Biochemist: A methionine sits on one of the target's helices at this site, close to a glutamate and a patch of isoleucine and leucine. The target is the Clostridium DNA repair protein methylated-DNA--protein-cysteine methyltransferase, and the minibinder has 69 residues.

Target sequence: MYYYDFLESPLGLVKITASESALVSLSLITQADIIATPNIITDLCKTQLNEYFMNQRREFTLPLELNGTKFQKSVWNELLKIPYGKTASYKDVAVSLGNPNASRAVGGAVNKNPLFIVVPCHRVIGSNGALVGFALGIDKKTYLLDIEKNHPGK

Starting binder: MSEELKAAVFKEFRILDELALNELKKVKGKSKKERAEALKKLRRVVKARKKKFLEKIKDDPEAVRVFAN

The predicted pose of the binder on its target:
Amino acid sequence: MYYYDFLESPLGLVKITASESALVSLSLITQADIIATPNIITDLCKTQLNEYFMNQRREFTLPLELNGTKFQKSVWNELLKIPYGKTASYKDVAVSLGNPNASRAVGGAVNKNPLFIVVPCHRVIGSNGALVGFALGIDKKTYLLDIEKNHPGK
Amino acid sequence: MSEELKAAVFKEFRILDELALNELKKVKGKSKKERAEALKKLRRVVKARKKKFLEKIKDDPEAVRVFAN
């Protein structure tokens, strides 16, 4: 059974999907498409996202349920290791997985990330620093990188 | 919103985070029914706490918007 809530954010309206005990999905939507049925996980997620957008949170402590292929989950778990205010290339992630030739497949998995911000796909960039492959658009990727760059210390 | 009020809002967020995370740890390994009952009760306590804090910050619309979002 899933629970739903919404958060107004600088990026737009965030739809939050949770199980009984874990965060399942974050997505940007234009308007609410379901009646909110919140639980403690959606409440916790809204609190932590509000802290993040107000530059008061650099790490998330939400329990996560990552649904995907074994390869996709391995990529998303590597993304979770990229610190706030830092970036990695698609090749860096592929190397960390033990497959330096998998950069394109890594890009596909990054694009399928179910939990933007919390699984920090915005921190993955092209080898030349190019902002490519962000499902939410380059302006939103730039926004997230800029807030993290401007608040580097804890 | 003042820096003092901002600090109060984020302190309250931190308290709410700790309440939720502590209860999630406590109910780990309990039956599905026991977890659901405990988390429902916690959510009622959290909502009551939020309502009380909203009354304290009601005169600053930005603080209310951030906290109640």

Structural biologist: That is the target's Met54, and the binder's first helix lies along the stretch from Ile40 to it. All structures and outcomes here are computed rather than measured, with each substitution judged by how a prediction rates the interface.

Biochemist: What does Ala20→Tyr + Asn69→Gln do to the starting binder?

Structural biologist: Predicted affinity falls sharply. Tyr20, in helix 1, keeps alanine's contacts with the target's Ile40 and Leu44 and adds Asp43. At the binder's C terminus, Asn69 rests against the target's Leu7 and hydrogen-bonds to Asn50 and the Glu8 backbone, whereas the longer Gln69 only grazes Asn50. Those lost bonds may matter, but either substitution could be responsible.

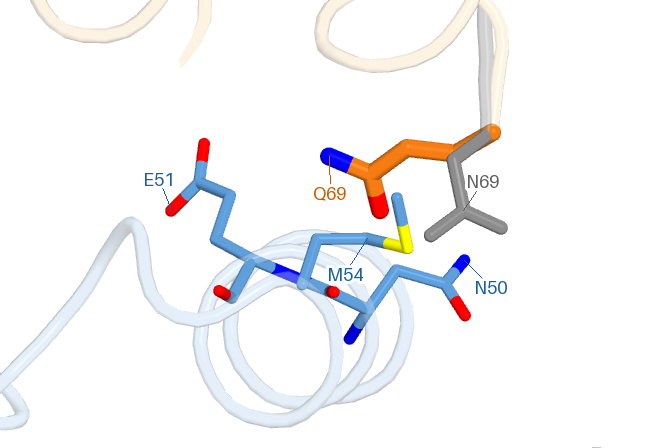
Asn69→Gln near the target's Asn50, Glu51 and Met54, with the old binder laid onto the new pose, the old side chain gray, the new one orange and target residues blue. Only one of the repeated predictions is pictured each time, with dashes for its possible hydrogen bonds; the description keeps to bonds found in a majority of the models.

Biochemist: And Ala20→Met alone?

Structural biologist: It ranks better and becomes the current lead. Met20 retains the target's Ile40 and Leu44 and reaches Asp43, so a flexible, nonpolar chain probably covers this patch more fully than a methyl group. Elsewhere, the binder's Phe13 gains contact with the target's Met54, while its Asp17 loses contact with Leu44.

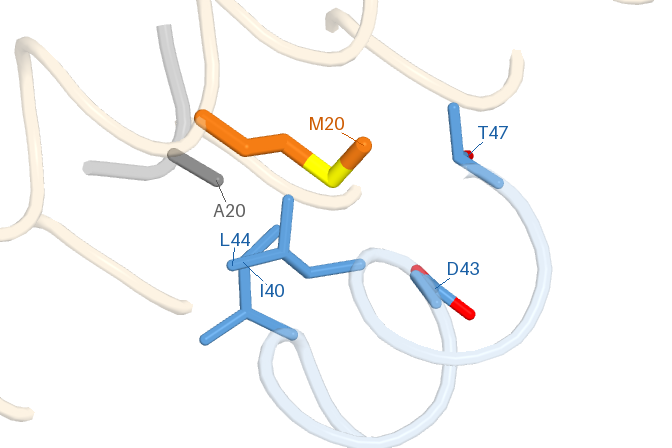
Ala20→Met beside the target's Ile40, Asp43, Leu44 and Thr47.

Biochemist: How does Lys32→Arg + Arg43→Ile fare, in helix 2?

Structural biologist: It comes out far behind in the prediction. Arg32 forms a salt bridge with the target's Glu20, which lysine only brushes. However, Ile43 gives up arginine's salt bridge to the target's Asp43 and its contacts with Pro38 and Asn39, merely skimming Ile40. A short hydrocarbon cannot pair with a carboxylate, so I suspect that loss, though the pair leaves it unproven.

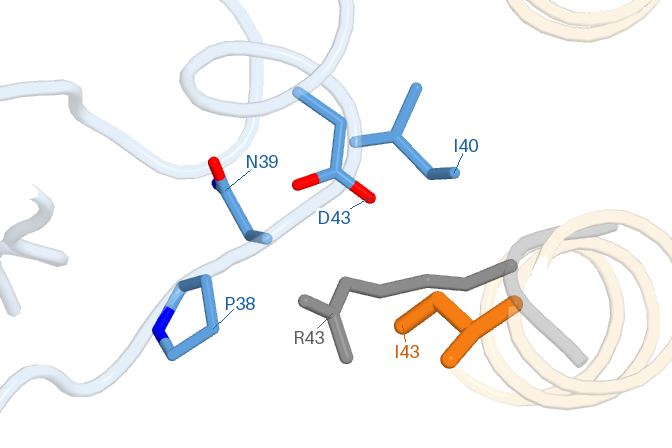
Arg43→Ile with the target's Pro38, Asn39, Ile40 and Asp43.

Biochemist: What about Phe13→His + Val46→Phe?

Structural biologist: That design is far inferior by the score. In helix 1, Phe13 spans the target's Thr47, Asn50, Glu51 and Met54; the smaller, more polar His13 hydrogen-bonds to Glu51 and keeps Thr47 but loses the other two. In helix 2, Phe46 presses against the target's Ile40 and Leu44, where valine hardly reaches Ile40. The pose shifts, perhaps from reduced coverage at one position or added bulk at the other.

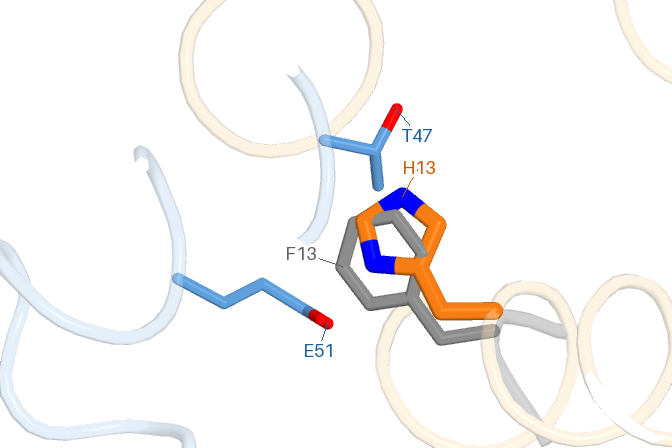
Phe13→His by the target's Thr47 and Glu51, with the old binder laid onto the new pose.

Biochemist: Does Val9→Ile + Leu21→Ala change anything?

Structural biologist: Predicted affinity stays about level, so the current lead stands. Both positions are in helix 1. Ile9 has only a faint hold on the target's Met54, which valine contacts, and Ala21 loses leucine's contacts with the target's Leu44 and Thr61. The binder's Asp17 regains Leu44. The lost contacts seem dispensable, unless opposing effects cancel.

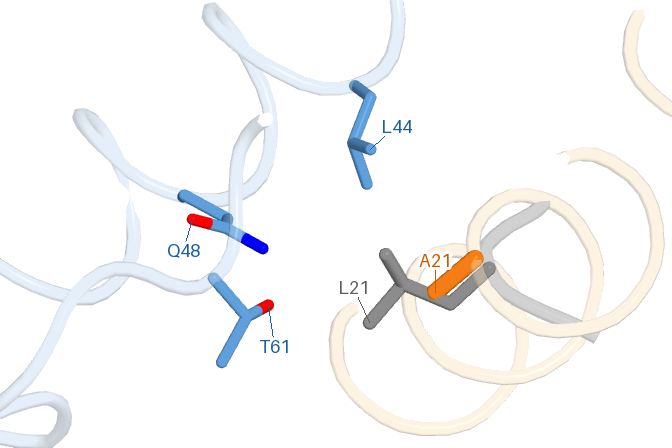
Leu21→Ala near the target's Leu44, Gln48 and Thr61.

Biochemist: Where does Asp17→Ala + Val66→Ile land?

Structural biologist: It comes out ahead in the prediction, and both substitutions are carried forward. Asp17, in helix 1, hydrogen-bonds to the target's Gln48 and forms a salt bridge with Arg57, but also sits near the like-charged Glu51. Alanine sheds both attraction and repulsion, leaving only glancing contacts. In helix 3, Ile66 settles against the target's Met54, which valine just brushes. The binder's Met20 also gains the target's Thr47, and its Leu24 gains Ile40. Charge relief, closer nonpolar contact or both could explain the result.

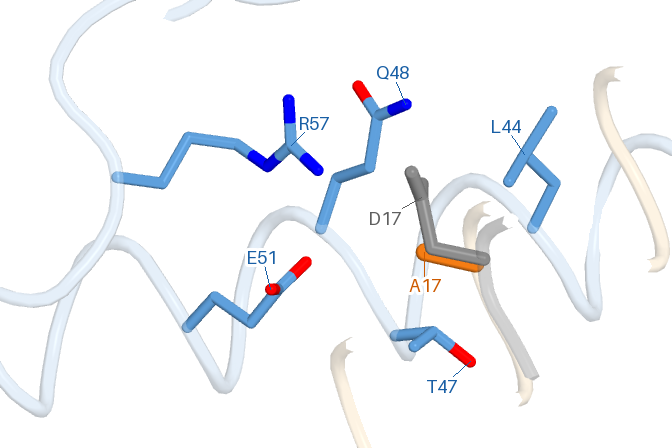
Asp17→Ala among the target's Leu44, Thr47, Gln48, Glu51 and Arg57.

Biochemist: What happens with Arg14→His + Leu24→Gly?

Structural biologist: Predicted affinity drops steeply, and the model cannot place the binder reliably. In the current lead, Arg14 lightly touches the target's Glu51, and Leu24 covers Ile40 and Ile41. Histidine is shorter than arginine and mostly uncharged, while glycine removes the nonpolar side chain and could loosen helix 1. Their effects cannot be separated.

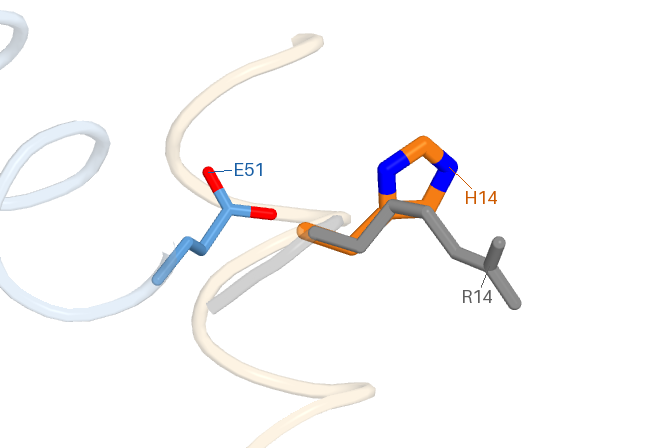
Arg14→His near the target's Glu51, with the variant laid onto the earlier design's pose.

Biochemist: And Asn69→Leu?

Structural biologist: By itself, it is predicted to impair binding greatly. Asn69 lies against the target's Leu7 and Glu8 and hydrogen-bonds to the Glu8 backbone. Leucine is similar in size but lacks the side-chain amide, and it only skims those residues, Lys46 and Asn50. Since glutamine also loses the bond, this spot seems to need a polar group at asparagine's reach.

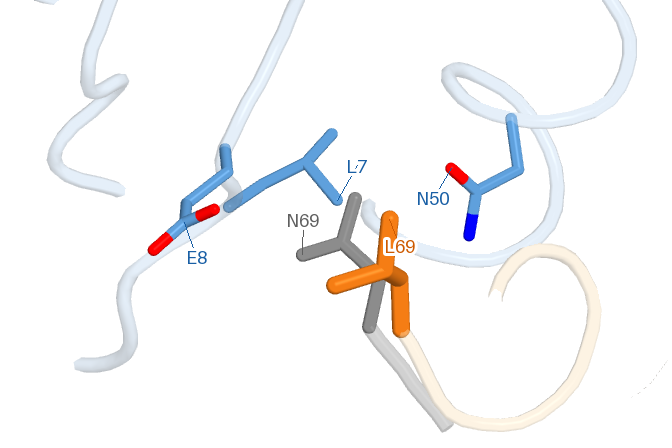
Asn69→Leu beside the target's Leu7, Glu8 and Asn50.

Biochemist: How about Met20→Tyr + Ile66→Tyr?

Structural biologist: It ranks far worse, with no dependable binding pose. Met20 fits against the target's Ile40, Asp43, Leu44 and Thr47, and Ile66 against Met54. A broad, rigid ring might crowd either spot, but the new contacts are too uncertain to tell.

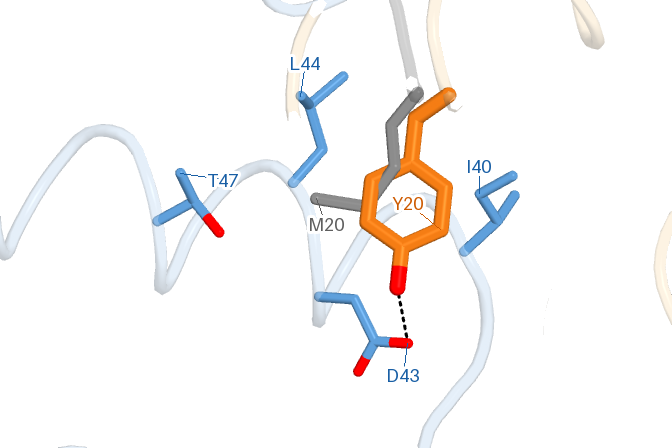
Met20→Tyr with the target's Ile40, Asp43, Leu44 and Thr47.

Biochemist: What is the effect of Arg35→His, in helix 2?

Structural biologist: Predicted affinity falls. Both side chains make only slight contact with the target's Glu20, and the binder's Asn69 even gains a backbone hydrogen bond to the target's Lys46. The contacts don't explain the decline, though weaker long-range attraction to Glu20 is conceivable.

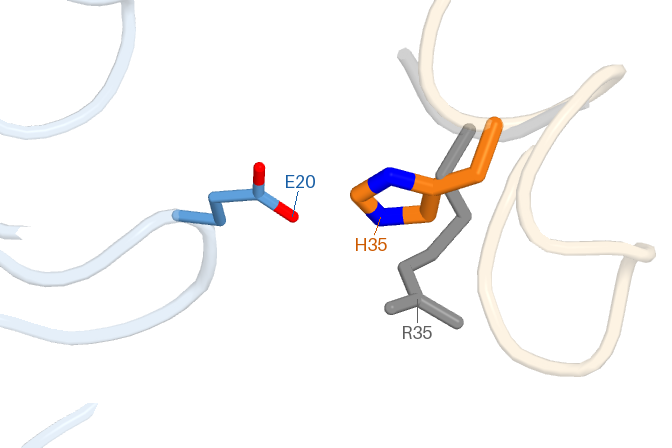
Arg35→His near the target's Glu20.

Biochemist: And Phe10→Tyr + Phe13→Gln?

Structural biologist: The pair falls far behind in the prediction, and the binder's placement becomes uncertain. Phe10, in helix 1, lies against the target's Met54 and Gln56, and tyrosine adds a hydroxyl there. Glutamine removes the ring spanning the target's Thr47, Asn50, Glu51 and Met54. Together with the His13 design, this hints that position 13 prefers a nonpolar ring, although neither substitution stands alone.

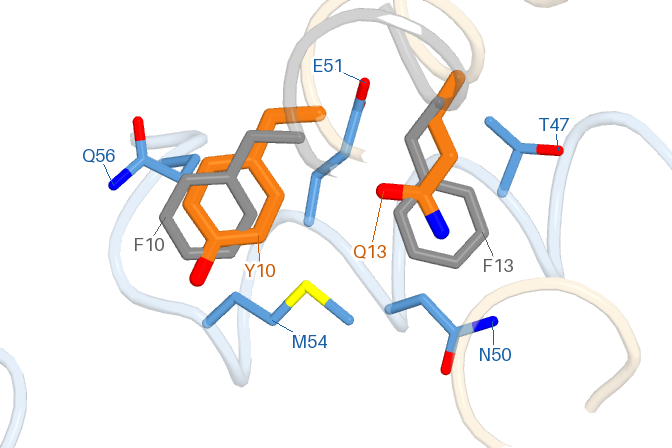
Phe10→Tyr + Phe13→Gln with the target's Thr47, Asn50, Glu51, Met54 and Gln56.

Biochemist: What does Arg43→His do?

Structural biologist: It is inferior by the score. Histidine keeps the target's Pro38 and Asn39, but the salt bridge to the target's Asp43 becomes a hydrogen bond, and both this residue and the binder's Leu24 lose Ile40. As the Ile43 design also suggests, arginine's charge and length appear to suit this spot.

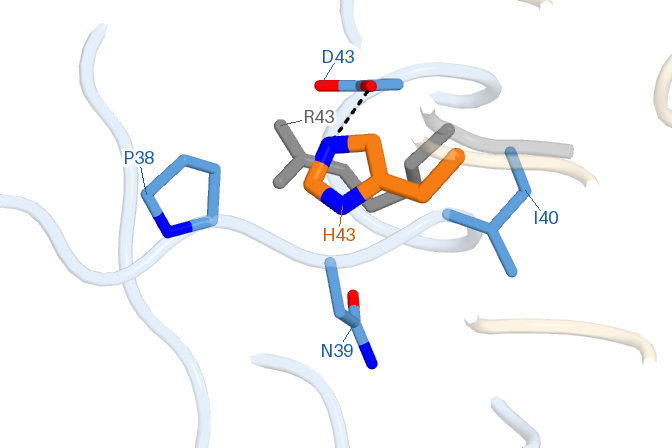
Arg43→His against the target's Pro38, Asn39, Ile40 and Asp43.

Biochemist: How does Met20→Tyr + Lys32→Pro compare?

Structural biologist: It is predicted to impair binding severely, and no trustworthy pose emerges. Tyrosine again replaces the methionine on the target's Ile40 and Leu44 patch. Proline removes a lysine that touches the target's Glu20, and it may distort helix 2. Every design with Tyr20 ranks far worse, but each carries a second substitution.

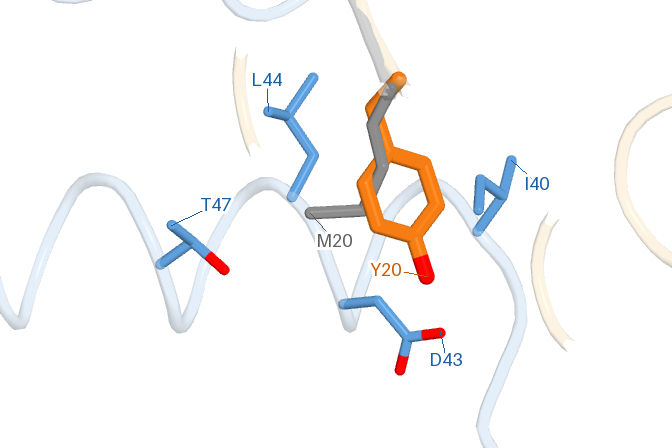
Met20→Tyr by the target's Ile40, Asp43, Leu44 and Thr47, with the variant laid onto the earlier design's pose.

Biochemist: What about Leu21→Ile?

Structural biologist: The ranking is essentially unchanged, and leucine stays. Ile21 keeps the target's Thr61 and adds Leu44, while the binder's Leu24 loses Ile40. Given the Ala21 design as well, this position seems tolerant of different nonpolar side chains.

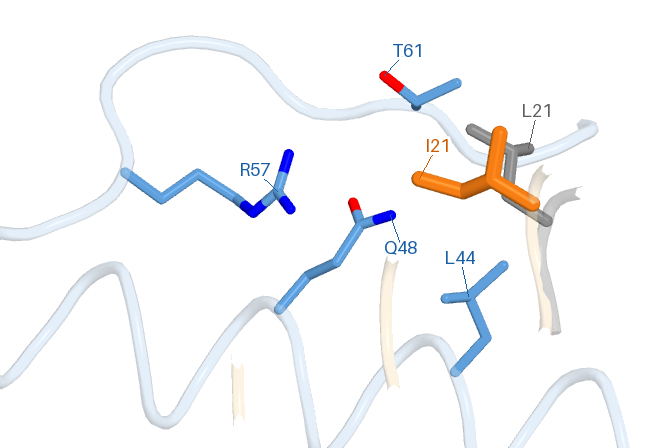
Leu21→Ile near the target's Leu44, Gln48, Arg57 and Thr61.

Biochemist: And Ala17→Arg + Leu24→Phe?

Structural biologist: That design ranks much worse, and the model finds no convincing arrangement. Ala17 sits lightly by the target's Leu44, Thr47, Glu51 and Arg57. Arginine there could attract Glu51, but might also repel Arg57 or lack room. Phenylalanine may be too bulky where Leu24 meets the target's Ile40 and Ile41. Either could account for the result.

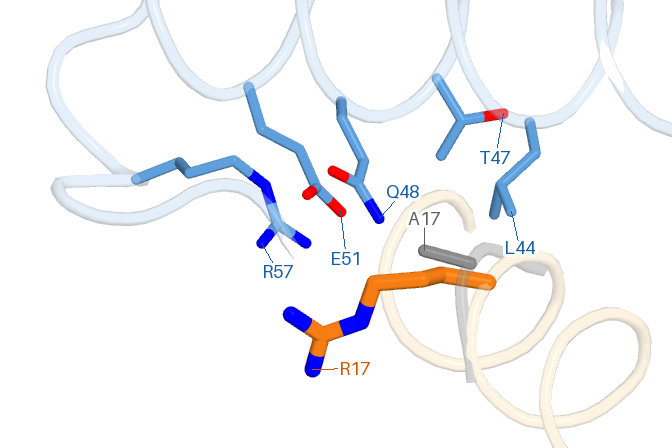
Ala17→Arg among the target's Leu44, Thr47, Gln48, Glu51 and Arg57.

Biochemist: What comes of Phe10→Ala + Lys47→Leu?

Structural biologist: Predicted affinity rises, and both substitutions are kept. Ala10 still touches the target's Gln56 but no longer Met54. Position 47, in helix 2, makes no lasting target contact as lysine or leucine. The binder's Arg43 also loses the target's Ile40, and its Ile66 loses Met54. The contacts don't account for the gain, but the ring at position 10 appears unnecessary.

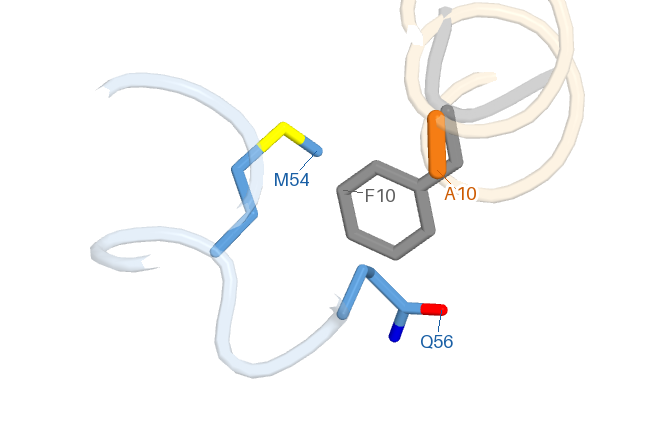
Phe10→Ala beside the target's Met54 and Gln56.

Biochemist: Which design is best overall?

Structural biologist: That one, carrying Phe10→Ala + Asp17→Ala + Ala20→Met + Lys47→Leu + Val66→Ile. It ranks far better than the start, and its predicted interface is confident.

Final binder: MSEELKAAVAKEFRILAELMLNELKKVKGKSKKERAEALKKLRRVVLARKKKFLEKIKDDPEAVRIFAN

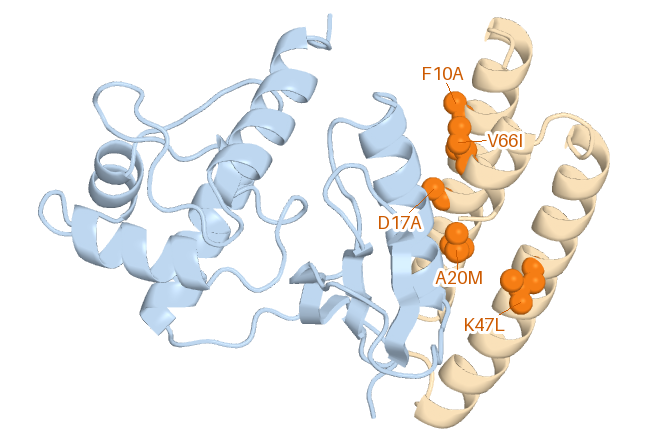
The whole final complex, with the target pale blue, the binder pale orange and the side chains that differ from the start as orange spheres.

Biochemist: So what does this target want from a binder?

Structural biologist: The predictions favor nonpolar coverage of its helical face, with specific polar partners on either side. On the binder, that means a flexible methionine at 20 over the target's Ile40 and Leu44, a short amide at 69 bonding to the target's Glu8 backbone, and arginine at 43 pairing with the target's Asp43. Single substitutions support all three, and also favor keeping Arg35.

Paired substitutions suggest, less firmly, keeping Phe13 across the target's Thr47 to Met54 and Leu24 on its Ile40 and Ile41, with a small neutral residue at 17. In the final model, the binder's Val9 also touches the target's Met54, its Arg14 pairs with Glu51, and its Leu39 and Leu42 help cover Ile40. Alanine suffices at 10, and 21 appears permissive.

The predictions argue against giving up the hydrogen bond at 69 or the charge at 43. More tentatively, they disfavor tyrosine at 20, polar replacements at 13, a charge at 17, and glycine or an aromatic ring at 24.